Design review of a minibinder against FliN

The starting design is a 79-residue minibinder that lays two strands alongside strands of its target, the flagellar motor switch protein FliN from Phycisphaerales (the sequence may cover just one domain). All structures and binding changes here are computed by a model that judges predicted interfaces; none is measured.

Target sequence: MSDLSSILRLEVPVIVQLGQRSMTMNEVLSLVPGAIIELPKSADEELDLLVNNKQIGVGTAVKVVENFGIRISYIGDLKQRIQAMGGTLTPSGSDAEVDAAA

Starting design: SPARLFRVIANAPERSGSDTAEELAERLARALTAILRLGPGMSLSVSVRRVRDSDDDDDAEFVFNFSLTFSPSAFRRLQ

This is the structural model for those sequences.
């Protein structure tokens, strides 16, 4: 695989983890019309890319023209990336400016 | 600004019940899907699980997990 083409020949979906949010029932029931729910993940934070529940890399959220997109930052073994960076911890992701209205 | 990845505007369910957190998850998925303008082969899911037992149902805690699934062809188009 050293390249993306080999992964794309697999007929399995790619999953992007956007984040998690905790709420109590009381918090859910207290939402008012127009309430804004934010994910606790930073917009500049890298998002995990998974195939078959295994992380294959990371990417960041971007806006491509009028559509949501993912820019791939790294494909491959994260241990290998960390070794190339001199053993540093995995970097944080980035903010994405995506608003949703209901 | 590290405080915000996505903003979703949602209305609370009008009535409480055992499915209230799942109803919110479904509303969030629909709202995000509409805002993101997902094309063919892309879908957004919001799942919810209960992570803390409490004698008071109003204090029950839920984790909402947000993920986006790309079919192989949709993912290929973005590259």
């Amino acid at each position: 695989m050293s390249d993306l083409s080999s992964i794309l020949r697999l007929e399995v979906p790619v999953i992007v983890q956007l984040g998690q949010r905790s709420m109590t029932m009381n918090e859910v029931l207290s939402l008012v019309p127009g309430a804004i729910i934010e994910l606790p993940k930073s917009a500049d934070e890298e998002l995990d890319l998974l195939v078959n529940n295994k992380q294959i890399g990371v990417g960041t959220a971007v806006k491509v023209v009028e559509n949501f997109g993912i820019r791939i930052s790294y494909i491959g073994d994260l241990k290998q990336r960390i070794q190339a960076m001199g053993g540093t911890l995995t970097p944080s992701g980035s903010d994405a400016e995506v608003d949703a209205a209901a | 600004s590290p405080a915000r990845l996505f903003r979703v505007i949602a209305n609370a369910p009008e009535r409480s019940g055992s499915d209230t957190a799942e109803e919110l998850a479904e509303r969030l998925a629909r709202a995000l899907t509409a805002i993101l303008r997902l094309g063919p082969g892309m879908s957004l899911s919001v799942s919810v699980r209960r992570v803390r037992d409490s004698d008071d149902d109003d204090d029950a805690e839920f984790v909402f997990n947000f993920s986006l699934t790309f079919s192989p062809s949709a993912f290929r188009r973005l590259q």

The binder's first strand pairs with the backbone of target A35 to L39, and its third with target V14 to M23. Along that third strand, binder F62, F64, F66, L68 and F70 meet hydrophobic target side chains. The binder's first helix rests against target V28 and L31, while its second brings F75 to target V14 and I72. Each design is made from the template, meaning the best design so far, and compared with it. Mutations are always in the binder, and target residues are labelled as such.

1. N65E comes out behind the starting design in the prediction. On the third strand, glutamate keeps the asparagine's hydrogen bond and packing with target Q20. Farther off, binder Q79 leaves target I72, but the local contacts do not explain the result.

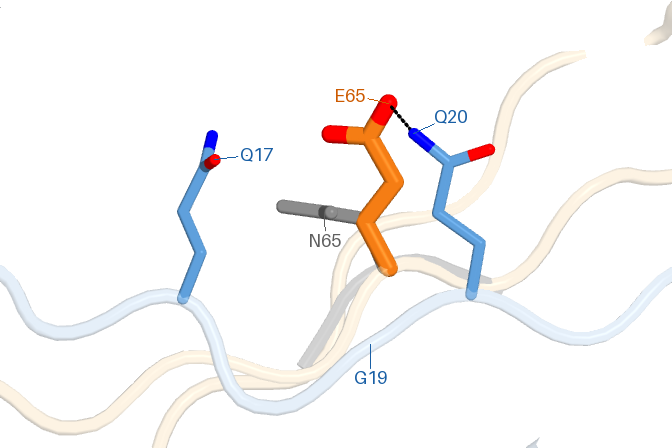
N65E beside target Q17, G19 and Q20, with the old side chain gray, the new one orange and target residues blue. Here and below, any dashes link polar atoms that lie close in one sampled model; the text follows the consensus of the predictions, so the two can differ.

2. With L5M/L68M, predicted binding is weaker. Loop residue L5 has a backbone hydrogen bond to target K41 and lies against target K41 to A43, whereas M5 holds no lasting contact. On the third strand, M68 keeps target F68 but loses target L18. Branched leucine may fit better than flexible methionine, though either mutation could be responsible.

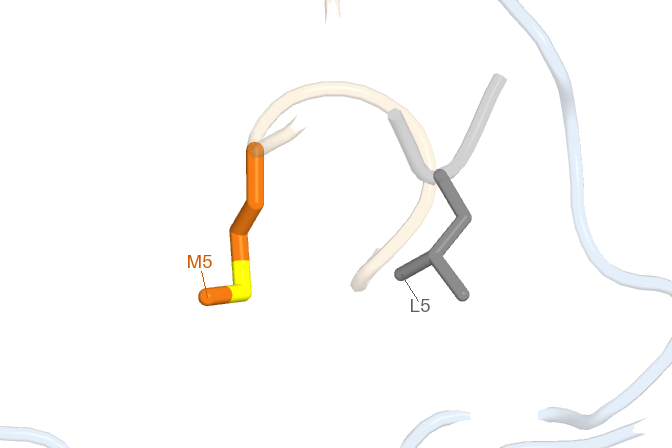
L5M, with the old binder laid onto the new pose and no target residue near enough to draw.

3. F70L comes out ahead in the prediction and becomes the template. This third-strand position keeps its backbone hydrogen bond to target V14 and its contact with target V16, while the side chain trades target I70 for target V14. Elsewhere, binder L36 and L38 engage target F68, and binder R15 reaches target L29. The smaller leucine may nestle better against the two valines and let the rest of the binder settle.

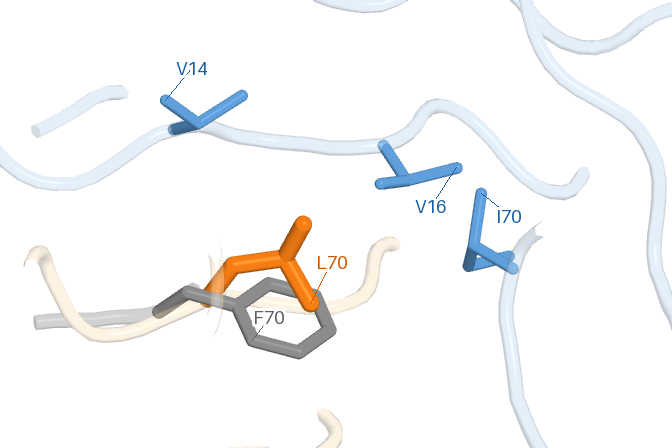
F70L with target V14, V16 and I70.

4. F64I/L78R makes predicted binding much weaker. On the third strand, I64 retains the backbone pairing and target M23, but lacks the phenylalanine's reach to target V28. In the second helix, L78 rests on target I72, while R78 finds no steady partner. Both mutations remove hydrophobic contact, a likely cost that cannot be divided between them.

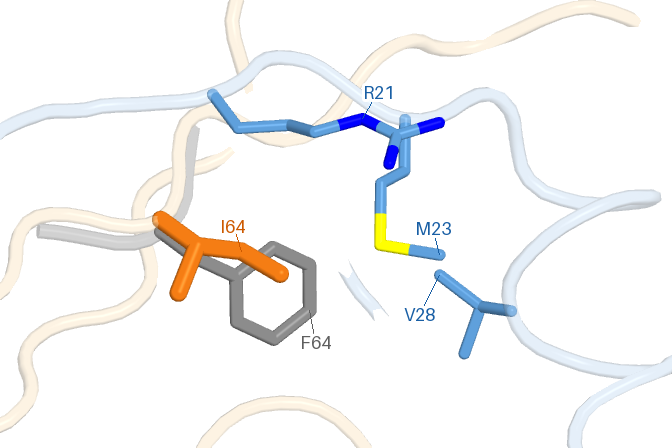
F64I among target R21, M23 and V28.

5. L5I/F75H falls far behind the template in the prediction. Loop position 5 has no stable contact in either design. F75 lies against target V14, I72 and I75, whereas histidine leaves both isoleucines, sits along target V12 to V14 and hydrogen bonds to the backbone of target V12. A polar ring probably suits this greasy patch poorly, although F75H is not tested alone.

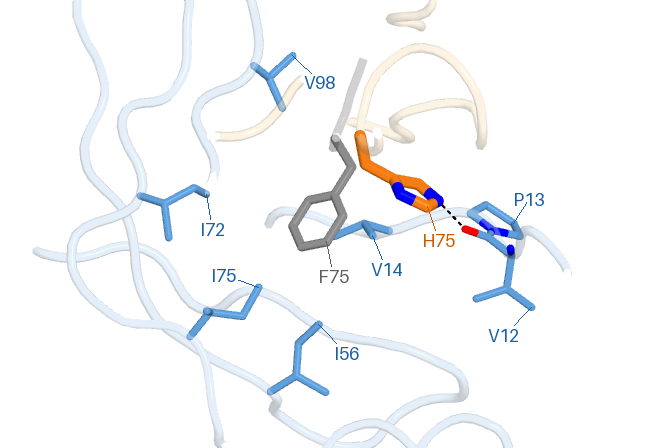
F75H with nearby target residues, including V12, P13, V14, I72 and I75.

6. For S1F, predicted binding is weaker. Neither residue at the binder's N terminus holds on to the target, so the added ring gains nothing to bury itself against. Binder P13 and R15 lose target V28 and L29, respectively, for reasons the contacts at position 1 do not reveal.

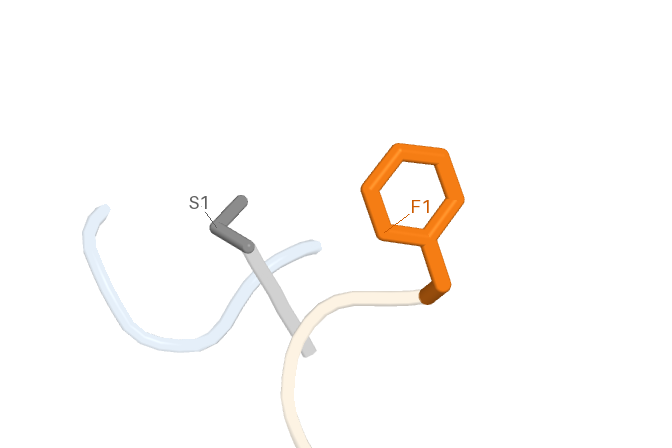
S1F, with the old binder overlaid on the new pose and no target residue within drawing range.

7. The prediction puts F66M/F75L far behind. On the third strand, M66 preserves the backbone hydrogen bonds and contact with target L39, but no longer covers target G19. L75 keeps target I72 and exchanges target V14 and I75 for target L4 and L8. Broad aromatic rings may fill these sites better, though the pair leaves open which loss matters more.

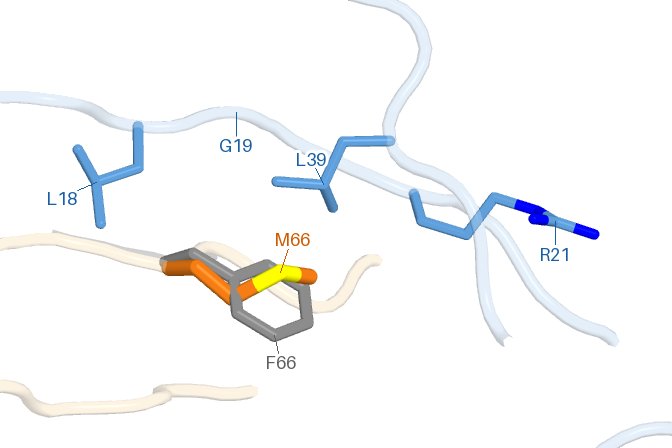
F66M next to target L18, G19, R21 and L39.

8. S1Q leaves predicted binding about the same, and the template stands. Glutamine, like serine, forms no lasting target contact. Set beside S1F, this suggests that the free terminus accepts a polar side chain more readily than an aromatic one.

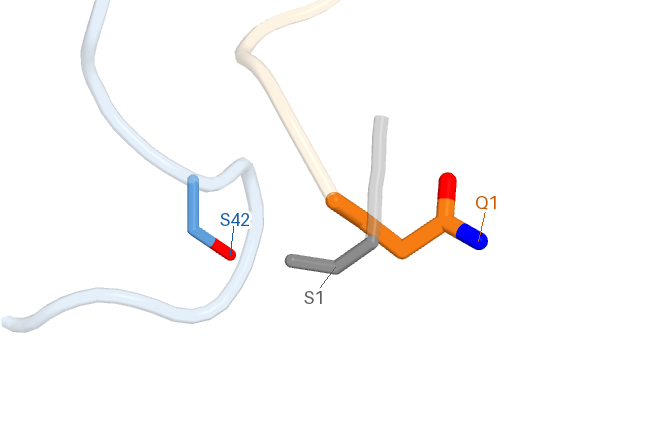
S1Q with target S42.

9. F75V/R76L gives weaker predicted binding. In the second helix, the short V75 reaches only target V14, giving up target I72 and I75. L76 cannot form the arginine's salt bridge with target E11 and finds nothing in its place. Lost packing, the lost charge pair or both could account for the decline.

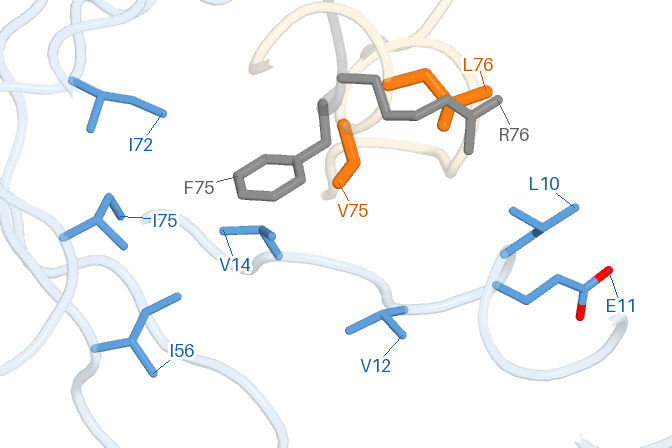
F75V and R76L with target residues including E11, V14, I72 and I75.

10. L24I comes out level in the prediction and is not carried forward. In the first helix, isoleucine still touches target V28 but lets go of target L31, and several binder loop contacts also lapse. The position appears to tolerate this change in hydrophobic shape.

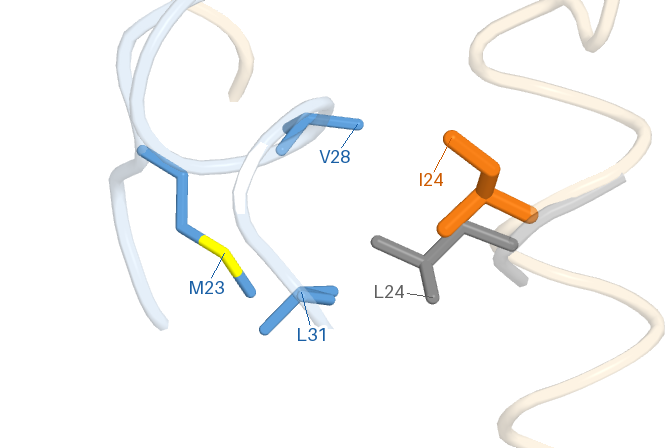
L24I near target M23, V28 and L31.

11. Predicted binding is weaker with S67N/L68A. On the third strand, N67 settles against target I15, which serine only grazes. L68 spans target V16, L18, F68 and I70, and alanine keeps only the packing with target L18, along with the backbone pairing. An underfilled hydrophobic pocket is the likeliest cause, though the mutations are not separated.

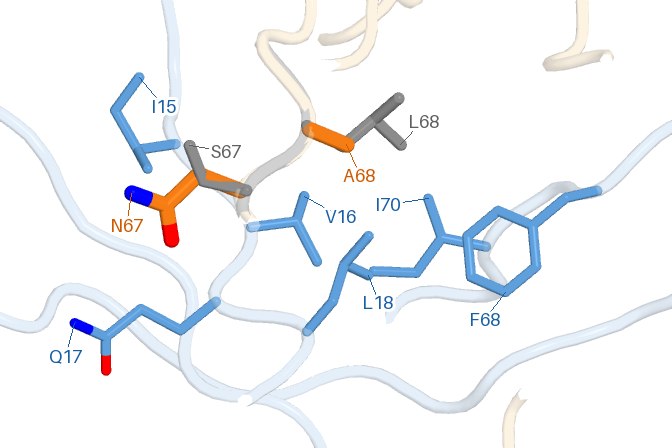
L68A and S67N with target I15 to L18, F68 and I70.

12. V8G/A12L makes little difference to predicted binding, so the template stays. In the first strand, V8 only brushes the target, while G8 forms a backbone hydrogen bond with target I37. Loop position 12 touches target L31 as either alanine or leucine. Contacts gained and lost elsewhere may roughly cancel.

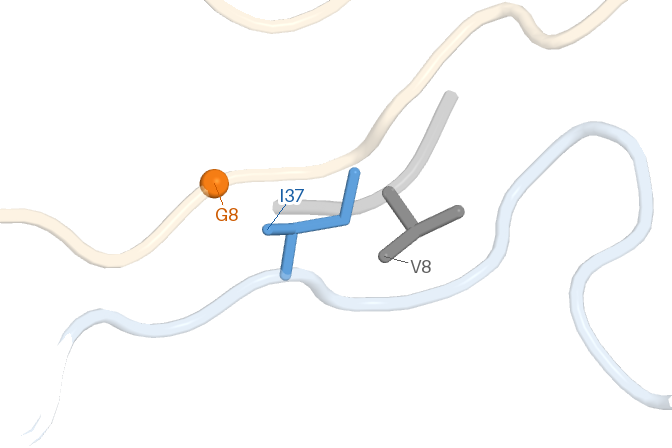
V8G beside target I37, with the old binder superimposed on the new pose.

13. N65D roughly ties with the template in the prediction and is set aside. Aspartate keeps the hydrogen bond to target Q20 but loses the packing against it. Since N65E falls behind on the earlier template, negative charge alone seems an unlikely explanation there; side-chain length or the different background may matter.

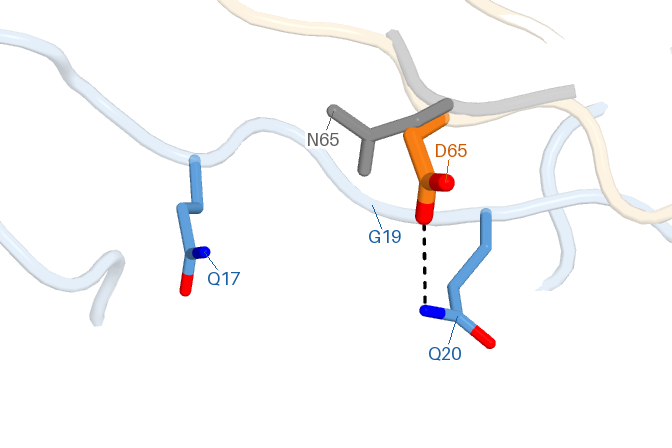
N65D alongside target Q17, G19 and Q20.

14. With R15M, predicted binding is essentially unchanged, and so the template is kept. The loop arginine leans on target L29, whereas methionine has no regular partner. Binder N11 and P13 also lose packing, which suggests that these loop contacts contribute little.

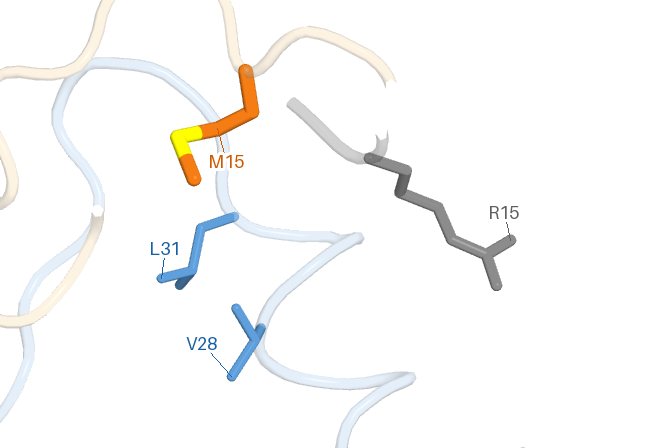
R15M near target V28 and L31, with the old binder laid over the new pose.

15. R37P/D58L makes predicted binding stronger, and both loop mutations join F70L in the template. P37 retains the backbone hydrogen bond to target F68 and adds packing against target N67. Where D58 only skims the surface, L58 makes backbone hydrogen bonds with target M25 and N26 and rests against the latter. Proline may steady its loop, and leucine may lie against the target more easily than a charged aspartate, but neither can be credited alone.

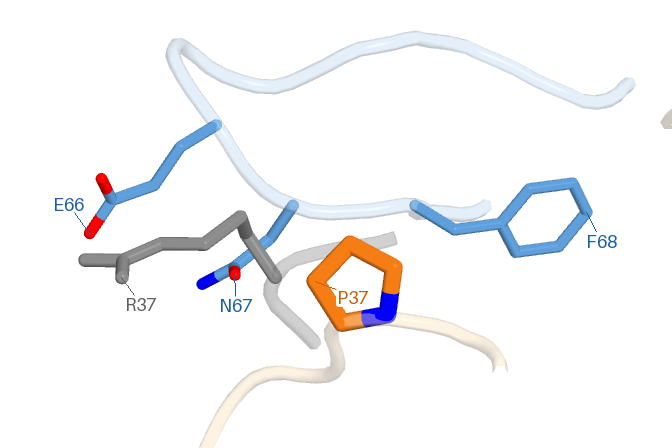
R37P with target E66, N67 and F68.

16. A12P/V63E is on a par with the new template in the prediction and is not adopted. P12 extends the loop's contact from target L31 to target V32 and P33. On the third strand, E63 touches target Q20 as valine does, while binder N65 loses its hold on that residue. The wider loop contact brings no net gain in this pairing.

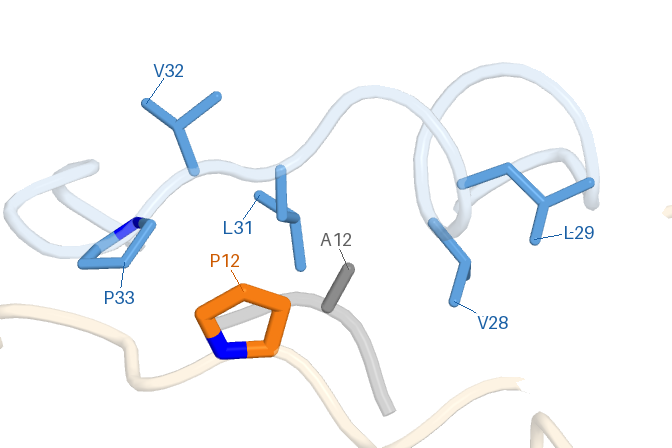
A12P near target V28, L29, L31, V32 and P33.

17. Predicted binding holds steady with R4G/T69E, leaving the template as it is. Loop residue R4 lies against target E38, which glycine scarcely reaches. On the third strand, E69 meets target I15 just as threonine does. Neither original side chain appears essential.

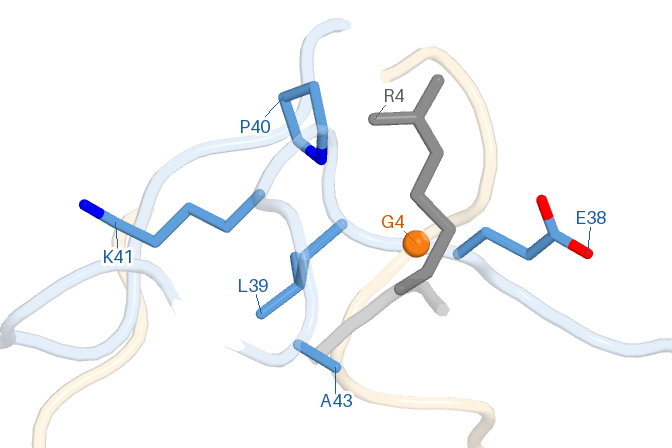
R4G with target E38 to K41 and A43.

18. L70F/F75L comes out far behind in the prediction. Restoring F70 swaps packing on target V14 for target I70, and L75 holds only target V14, losing target I72 and I75. Both probably contribute, since the first undoes the favorable mutation of design 3 and the second shrinks the helix's hydrophobic footprint.

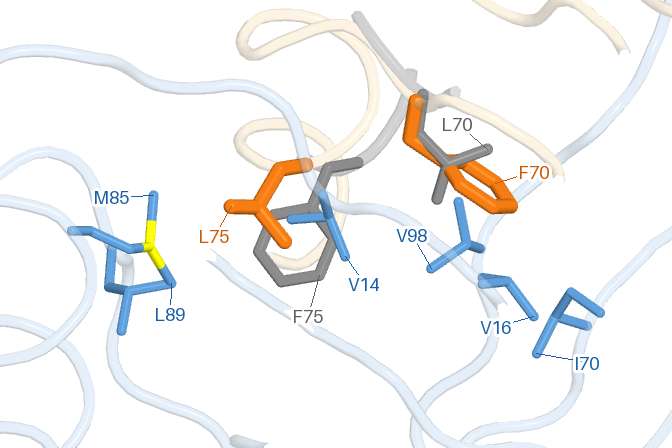
F75L and L70F with target residues including V14, V16 and I70, the old binder laid onto the new pose.

The best design overall is design 15, which carries R37P/D58L/F70L and has far stronger predicted binding than the starting design. Its interface is modelled with confidence.

Final sequence: SPARLFRVIANAPERSGSDTAEELAERLARALTAILPLGPGMSLSVSVRRVRDSDDDLDAEFVFNFSLTLSPSAFRRLQ

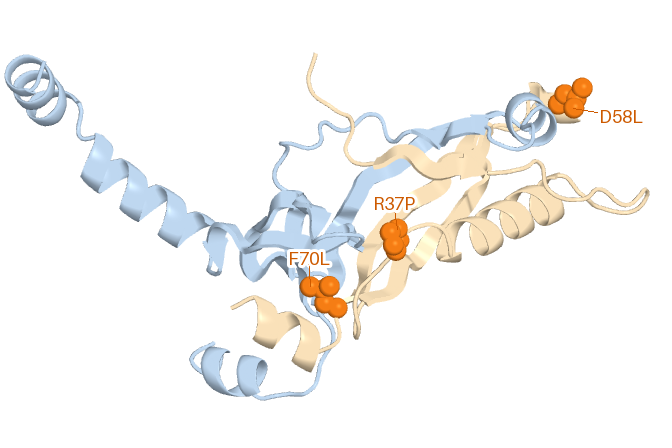
The whole final complex, with the target pale blue, the binder pale orange and the side chains of R37P, D58L and F70L as orange spheres.

The predictions favor a binder that pairs its backbone with target V14 to M23 and A35 to L39, then covers the adjoining hydrophobic surface with side chains of matching size. On the binder's third strand, that means phenylalanine at 64 and 66 and leucine at 68 and 70. Larger is not always better: leucine in place of phenylalanine at 70 is the one gain traced to a single mutation. The other three preferences are inferred from paired mutations.

In the binder's second helix, the predictions favor F75 against target V14, I72 and I75, with L78 beside it. Every design that replaces F75 falls behind, whether with histidine, leucine or valine, though each carries a second mutation. In the loops, binder P37 and L58 are favored together, holding backbone hydrogen bonds to target F68 and to target M25 and N26.

Binder positions 4, 8, 12, 15, 24, 63 and 69 accept the mutations tried with little predicted effect. The modelled results argue against shrinking the hydrophobic side chains at 64, 68 and 75, against polar or charged replacements at 75 and 78, and against glutamate at 65 or phenylalanine at the free N terminus. Backbone pairing alone does not appear to be enough, since it survives at the mutated strand positions in several designs whose predicted binding is weaker.